Interviewer: The target is a TetR/AcrR family transcriptional regulator from Pseudomonadota: MPMDQTNQPRKRPRQARSAATVANILEAAARILETTGPAGFTTNAVARVAGVSIGSLYQYFPTKEVITRELIARSNNELLVEIRKIASEGPPRNRLERILEAAVALQLRRPALARLLDQLEKQLPIVPDRDTNEALIAIITNCIQGAGFSCDPNVESLDVIAIVKSIVDAAGERDETDQLQLSIRVKRAVFGYLREPVSVQNNDWGRKQCAPLSGCHGLMTADGGGNVVAVG

The starting nanobody, numbered sequentially along its chain, is: QVQLVETGGGLVQAGGSLRLSCAASGNIYGIFLMGWFRQAPGKQRELVAAILLSGNAFYADSVKGRFTISRDNTKGSVYLQMNSLKPEDTAVYYCAAWGWGSGGDVKDYWGRGTQVTVSS

Structure prediction before any mutation:
């Protein structure tokens, strides 16, 4: 803030001071999670590390669950912003691949924090964010189409998101740090899924008979969604 | 490099409603808090409402129960629904946003404001 006409520091607006306090609290919570895990993550510990009174912390964050939700929101927003940037740049055919690389890079920037937030998110009541979900699905759908694949946003886009999340989360649980190798596996999984031809059969998921007929009875099934899949 | 543009101001009778919108453009990366301030003639700019990425919101006592803030993180937009308006709500309303800078500092951004006038 510039000095006023009397050469005295201007009093900062109350909300500007509040914004710095919110930022400090969130970063303190992130560092506590990274260093002590959930066991050390209490509102008293966060207030102490942030250098604020417990009353000031409760003014913004009544519970540690609210802090956790804000950290998750921060992480999701960082990804969405990067995905939007990628979706607006470069050749359309390359955008899906770049989005997959960005998801990996963001996971590996603070891997202990990312892993713990994923675990904590699973323990929280689901709070739908339909606008964010719809935006992500629309971007992913467009990028899949730009890569040359047909895409049903209610099936393929959701499956791609699930594949990426599952592989990235599993890698985090294994403490993987090699960005290139993880990116290769994520891309292999997603493009393998998208390139695999869909054989449309009129199958009943209620255990299609292996037409046990001519030749090979026990191993051939033809249920719609109910082909008996040999589990390897 | 964030620009904020407010819309939705105007003249309304006491007891009426008005909805303000603010759109952020440019590099909105890292914006974690958005809000509304107001400044009546001859008075200091004061907080009206603010909202975090998660949707956790804060209100000035004078507007609690009458105003509702919301945000769309995908658009970088923030909204203020103002119900049961009173003449004392007459002010220029400013959109504000706070984000993380590249050096880890907090940066603030402000719109040019939109006039709200509540007549008796």
């Amino acid at each position: 803030m510039p000095m006023d006409q009397t050469n005295q520091p201007r009093k900062r607006p109350r909300q500007a001071r509040s914004a710095a306090t919110v930022a400090n609290i969130l970063e303190a919570a992130a560092r506590i999670l990274e260093t002590t895990g959930p066991a050390g993550f209490t509102t008293n510990a966060v207030a102490r590390v942030a250098g604020v009174s417990i009353g000031s912390l409760y003014q913004y964050f009544p519970t540690k669950e609210v802090i956790t939700r804000e950290l998750i929101a921060r992480s999701n927003n960082e990804l969405l912003v990067e995905i939007r940037k990628i979706a607006s740049e470069g050749p359309p055919r390359n955008r899906l691949e770049r989005i997959l690389e960005a998801a990996v890079a963001l996971q590996l920037r603070r891997p202990a924090l990312a892993r713990l937030l994923d675990q904590l998110e699973k323990q929280l009541p689901i709070v739908p964010d339909r606008d964010t979900n719809e935006a992500l699905i629309a971007i992913i759908t467009n990028c899949i189409q730009g890569a040359g694949f047909s895409c049903d946003p209610n099936v393929e886009s959701l499956d791609v998101i699930a594949i990426v999340k599952s592989i990235v989360d599993a890698a985090g649980e294994r403490d993987e740090t090699d960005q290139l190798q993880l990116s290769i596996r994520v891309k292999r999984a997603v493009f393998g899924y998208l390139r695999e031809p869909v054989s449309v059969q009129n199958n009943d998921w209620g255990r299609k008979q292996c037409a046990p007929l001519s030749g090979c009875h026990g191993l051939m099934t033809a249920d719609g969604g109910g082909n008996v899949v040999a589990v390897g | 490099q964030v620009q904020l543009v407010e819309t939705g101001g105007g003249l309304v009778q006491a007891g009426g409603s008005l909805r303000l919108s603010c759109a952020a453009s440019g590099n909105i990366y890292g914006i974690f808090l958005m809000g509304w301030f107001r400044q009546a003639p001859g008075k200091q700019r004061e907080l009206v409402a603010a909202i975090l990425l998660s949707g956790n919101a804060f209100y000035a006592d004078s507007v609690k129960g009458r105003f509702t803030i919301s945000r769309d993180n995908t658009k970088g937009s923030v909204y203020l629904q103002m119900n049961s308006l009173k003449p004392e709500d007459t002010a220029v309303y400013y959109c504000a946003a706070w984000g993380w800078g590249s050096g880890g500092d907090v940066k603030d951004y402000w719109g040019r404001g939109t006039q709200v006038t509540v007549s008796s």

Designer: All structures and changes in binding discussed here are predictions, not measurements.

Interviewer: What does L52V do in the binder's CDR2?

Designer: It scores below the starting design, which remains the template, the best design so far. L52 rests against the target's F61 and E70, whereas valine reaches only E70. The shorter side chain probably leaves a hydrophobic spot unfilled. The binder's T74 also loses touch with target T132.

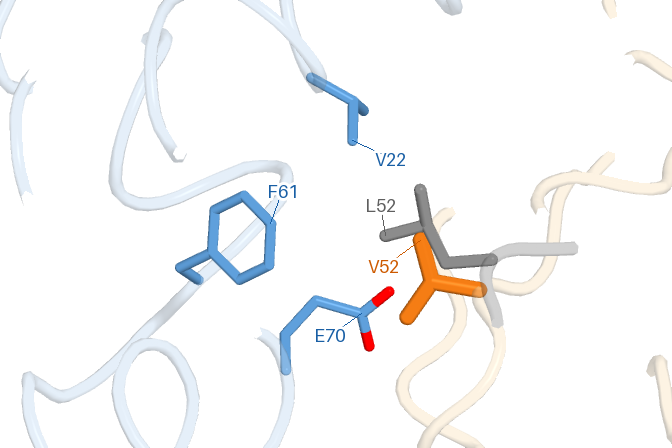
L52V beside target V22, F61 and E70, with the old side chain gray, the new one orange and target residues blue. These views use one predicted model apiece and draw its polar contacts as dashes; the discussion ignores those that don't recur across predictions.

Interviewer: And F58H, in the same loop?

Designer: That also scores below the template. Phenylalanine lies against target Y60, while histidine contacts Q59 and hydrogen-bonds to its backbone. The new bond apparently fails to repay the lost aromatic contact.

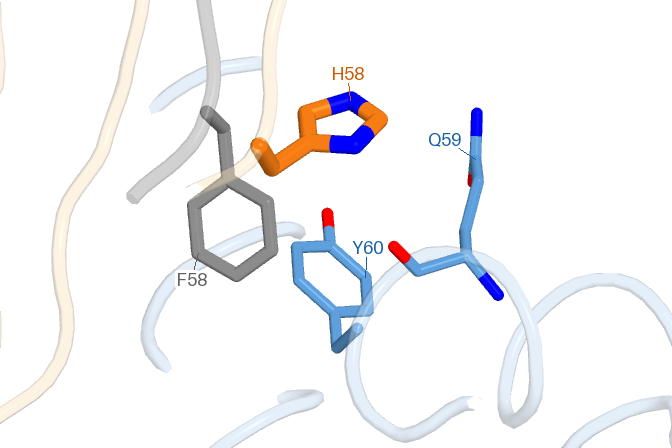
F58H with target Q59 and Y60.

Interviewer: How does N56H+D108S fare?

Designer: This mutant scores above the template and takes its place. In CDR2, H56 keeps asparagine's hydrogen bond to the backbone of target Y60 and adds contacts with P62 and V66. Position 108, in CDR3, has no lasting contact before or after. The added packing may help, but the pose shifts and neither replacement is tested alone.

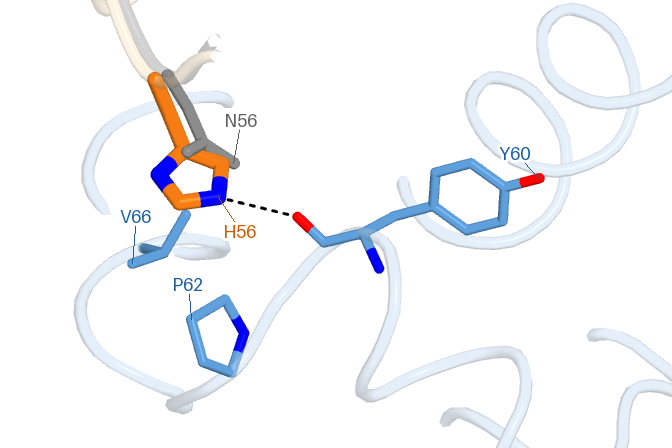
N56H with target Y60, P62 and V66.

Interviewer: What about Y29Q+L53D?

Designer: It scores far below the template, and its pose is unreliable. In the template, CDR1's Y29 hydrogen-bonds to target N77 and R84 and leans on V81. CDR2's L53 touches target A73 and N77, with a backbone hydrogen bond to E70. Aspartate could be repelled by that glutamate, though losing the tyrosine may matter too.

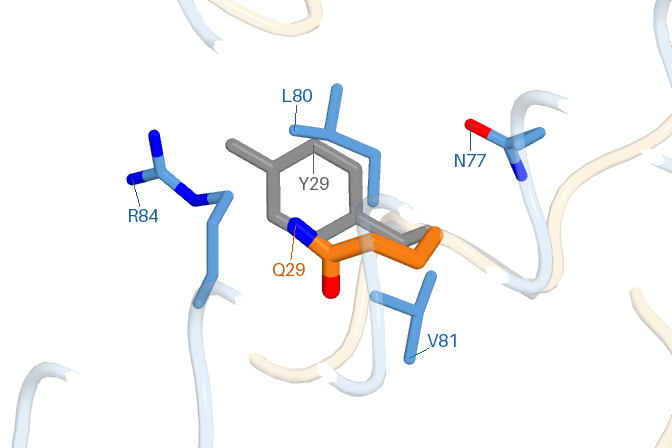
Y29Q laid onto the earlier design's pose, with target N77, L80, V81 and R84.

Interviewer: What happens with S54V+K107I?

Designer: It scores about level with the template, so neither replacement is kept. Valine preserves serine's contacts with target R69 and E70 and the backbone hydrogen bond to E70, but loses the side-chain bond. CDR3's position 107 has no stable contact either way. The hydroxyl seems dispensable, although a shift in pose complicates the comparison.

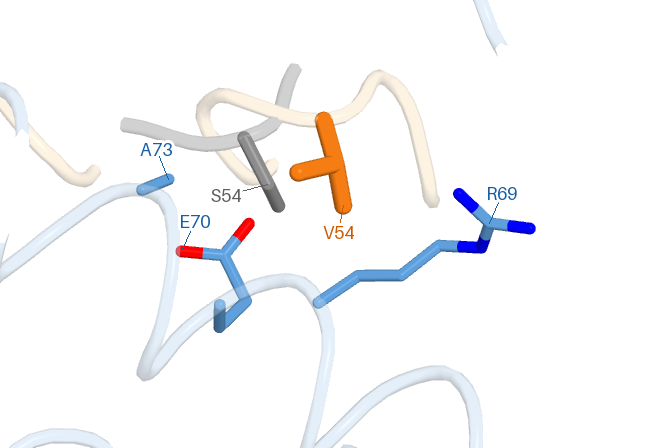
S54V with target R69, E70 and A73.

Interviewer: And Y29S+W100Y?

Designer: The pair scores above the template, and both are carried forward. S29 gives up tyrosine's hydrogen bonds and touches only target V81. In CDR3, Y100 meets target A23, whereas W100 lay against R74. The binder's F32 and V106 also gain contacts with target A19 and A20, respectively. Smaller side chains may let the loops settle onto that helix, but the credit can't be divided.

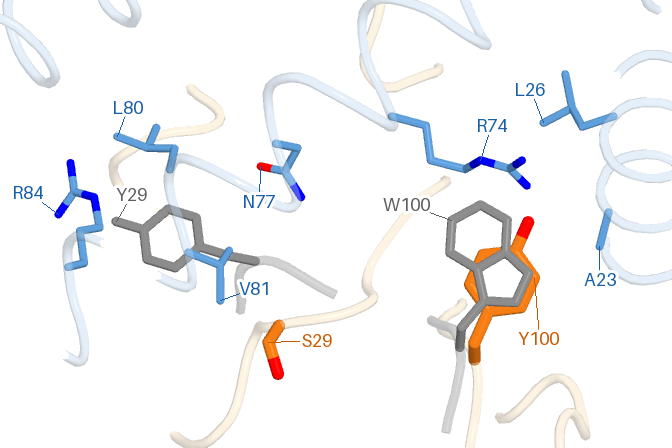
Y29S+W100Y with target residues including A23, R74, N77, V81 and R84.

Interviewer: What comes of L53I+Y100W?

Designer: The score is essentially unchanged, and the template stays. Isoleucine keeps leucine's contacts with target E70, A73, R74 and N77, and tryptophan now sits on A23 as tyrosine does. Either aromatic seems acceptable at 100, which hints that Y29S mattered more in the previous mutant.

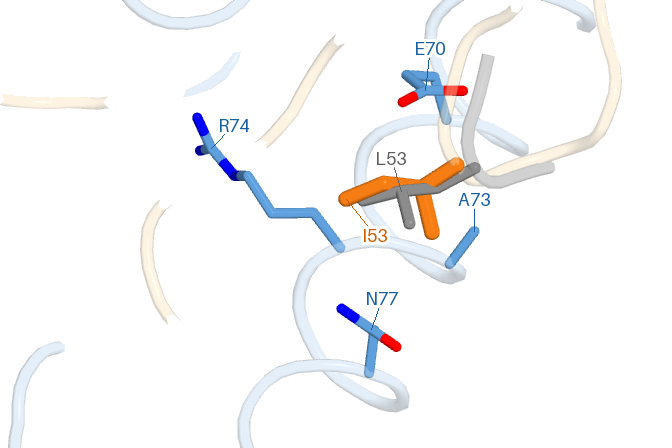
L53I with target E70, A73, R74 and N77.

Interviewer: How about L53R+V106I?

Designer: This one scores far below the template. No dependable pose emerges, so there are no new contacts to read. Arginine would bring a long, positive side chain to where leucine fits against target A73 and R74, so crowding or repulsion is plausible. The change at 106, beside target A20, can't be separated out here.

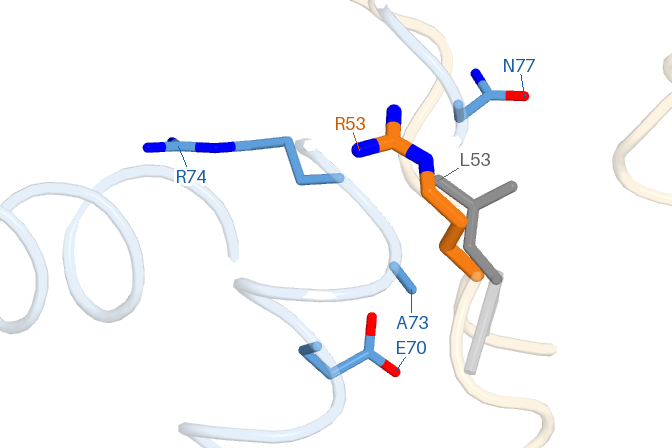
L53R with target E70, A73, R74 and N77.

Interviewer: And S54H+V106I?

Designer: Again the mutant scores far below the template. H54 keeps both hydrogen bonds to target E70 and adds a contact with V66, but the pose shifts and I106 only grazes target A19, A20 and A23. Histidine's bulk may displace the binder, though the contacts don't explain so large a drop.

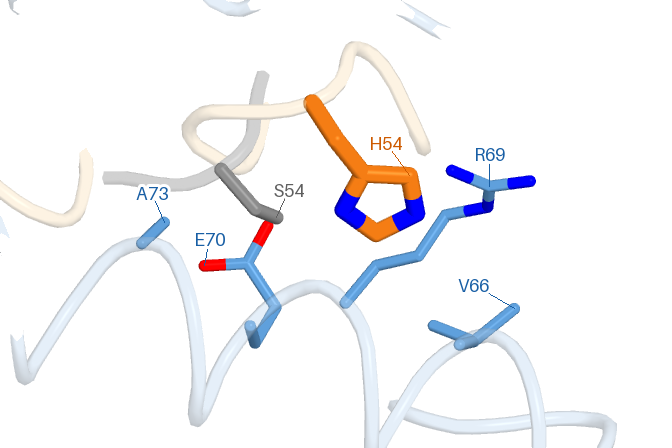
S54H with target V66, R69, E70 and A73.

Interviewer: Where does L53V+F58L land?

Designer: It scores below the template. Both positions keep their target partners, including Y60 for L58, but elsewhere the binder's F32, S54 and W98 lose contact with target A19, R69 and Q15, respectively. The smaller side chains may fit less snugly. Both mutants lacking F58 have fallen short, consistent with a preference for phenylalanine.

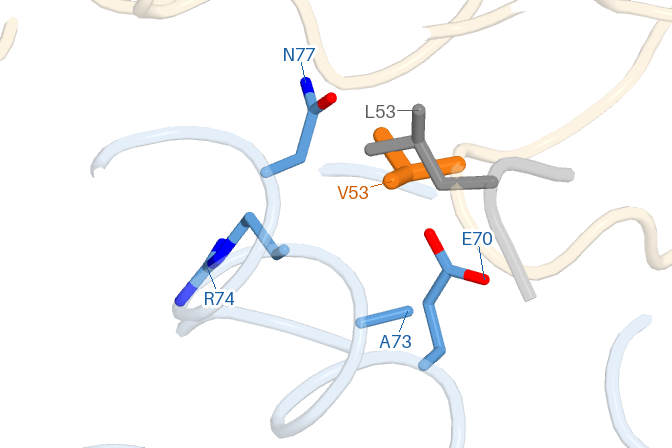
L53V with target E70, A73, R74 and N77.

Interviewer: What does W98F do in CDR3?

Designer: It scores above the template and becomes the new one. Both rings contact target Q15 and A19, so the contacts don't account for the gain. Perhaps the smaller ring fits more easily against that helix.

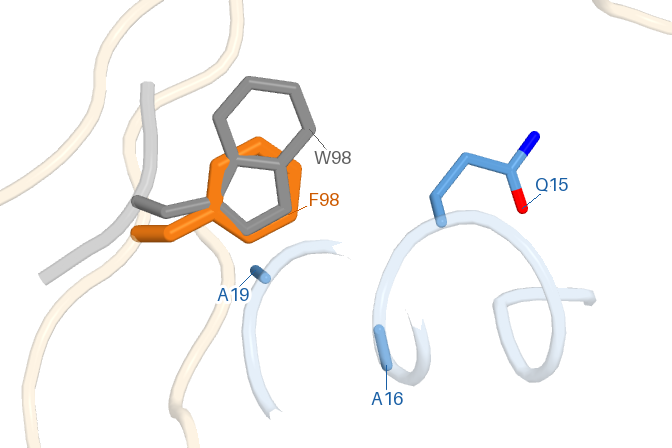
W98F with target Q15, A16 and A19.

Interviewer: And H56V?

Designer: It scores on a par with the template, so histidine stays. Valine loses the hydrogen bond to target Y60's backbone and the contact with P62, and merely brushes Y60 and V66. Histidine's contacts may therefore contribute less than they appear to.

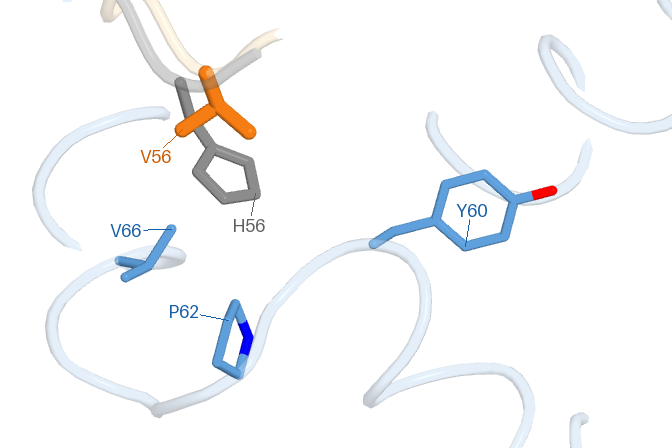
H56V with target Y60, P62 and V66.

Interviewer: What about S29A+I31L, in CDR1?

Designer: The score hardly moves, and neither is adopted. A29 makes fuller contact with target V81, which serine only skims in this template, while L31 loses isoleucine's faint touch on target N77. These changes may be minor, or may cancel.

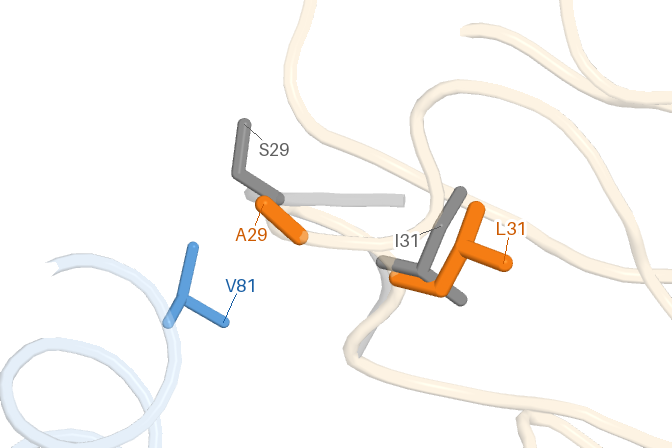
S29A+I31L with target V81.

Interviewer: How does V106I do alone?

Designer: It scores about the same as the template, which keeps valine. V106 contacts target A19 and A20, and isoleucine only A20. This tolerance points to L53R and S54H as the likely causes of the large drops when each accompanied V106I, although the template has since gained F98.

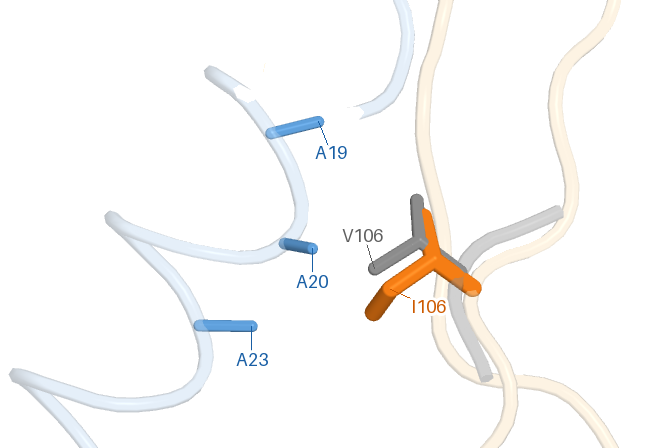
V106I with target A19, A20 and A23.

Interviewer: And F32R+V106P?

Designer: That scores far below the template, with no trustworthy pose. CDR1's F32 covers target A19, V22 and A23, and V106 lies on A19 and A20. Arginine would put a charge on this nonpolar patch, and proline could distort CDR3. Either or both may be responsible.

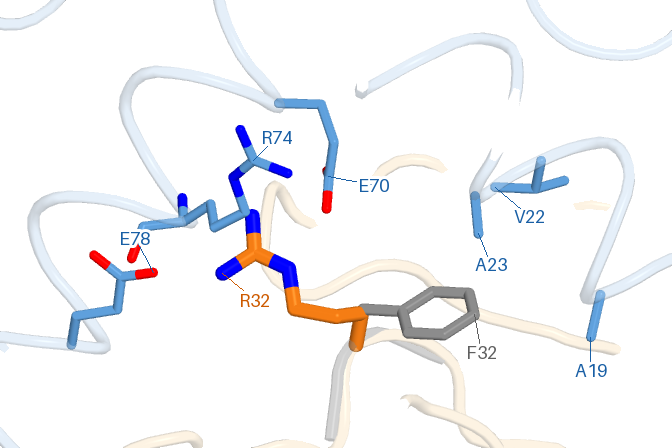
F32R laid onto the earlier design's pose, with target residues including A19, V22 and A23.

Interviewer: Which design comes out best overall?

Designer: The one carrying Y29S+N56H+W98F+W100Y+D108S, which scores far above the start and has a confidently predicted interface: QVQLVETGGGLVQAGGSLRLSCAASGNISGIFLMGWFRQAPGKQRELVAAILLSGHAFYADSVKGRFTISRDNTKGSVYLQMNSLKPEDTAVYYCAAFGYGSGGDVKSYWGRGTQVTVSS

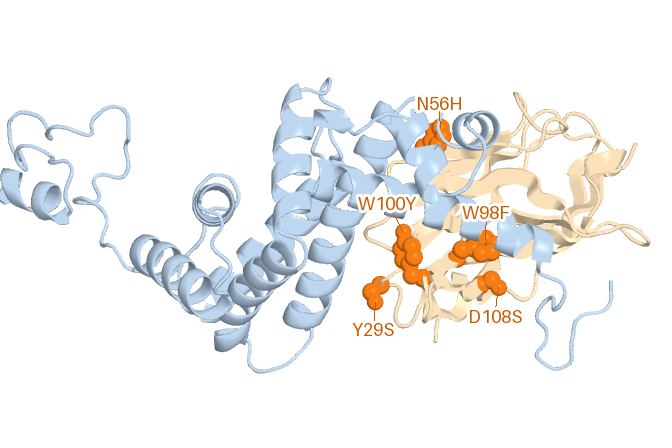
The final complex, with the target pale blue, the binder pale orange and side chains that differ from the start as orange spheres.

Interviewer: So what does this target want from a binder?

Designer: The predictions favor nonpolar and aromatic side chains along the target helix from Q15 to A23. The binder supplies F32, L33, phenylalanine rather than tryptophan at 98, tyrosine or tryptophan at 100, and valine or isoleucine at 106.

In CDR2, they favor L52 reaching target F61, F58 against target Y60, leucine or isoleucine at 53, and a small residue at 54, with those last two positions making backbone hydrogen bonds to target E70. Framework T74 adds contacts around target L80 and T132, though its importance is untested. Position 29 does well with serine or alanine, and 56 accepts histidine or valine.

The predictions argue against shortening L52 or swapping F58 for histidine. With less certainty, since these replacements came in pairs, they also discourage charge at 32 or 53, bulk at 54 and proline at 106.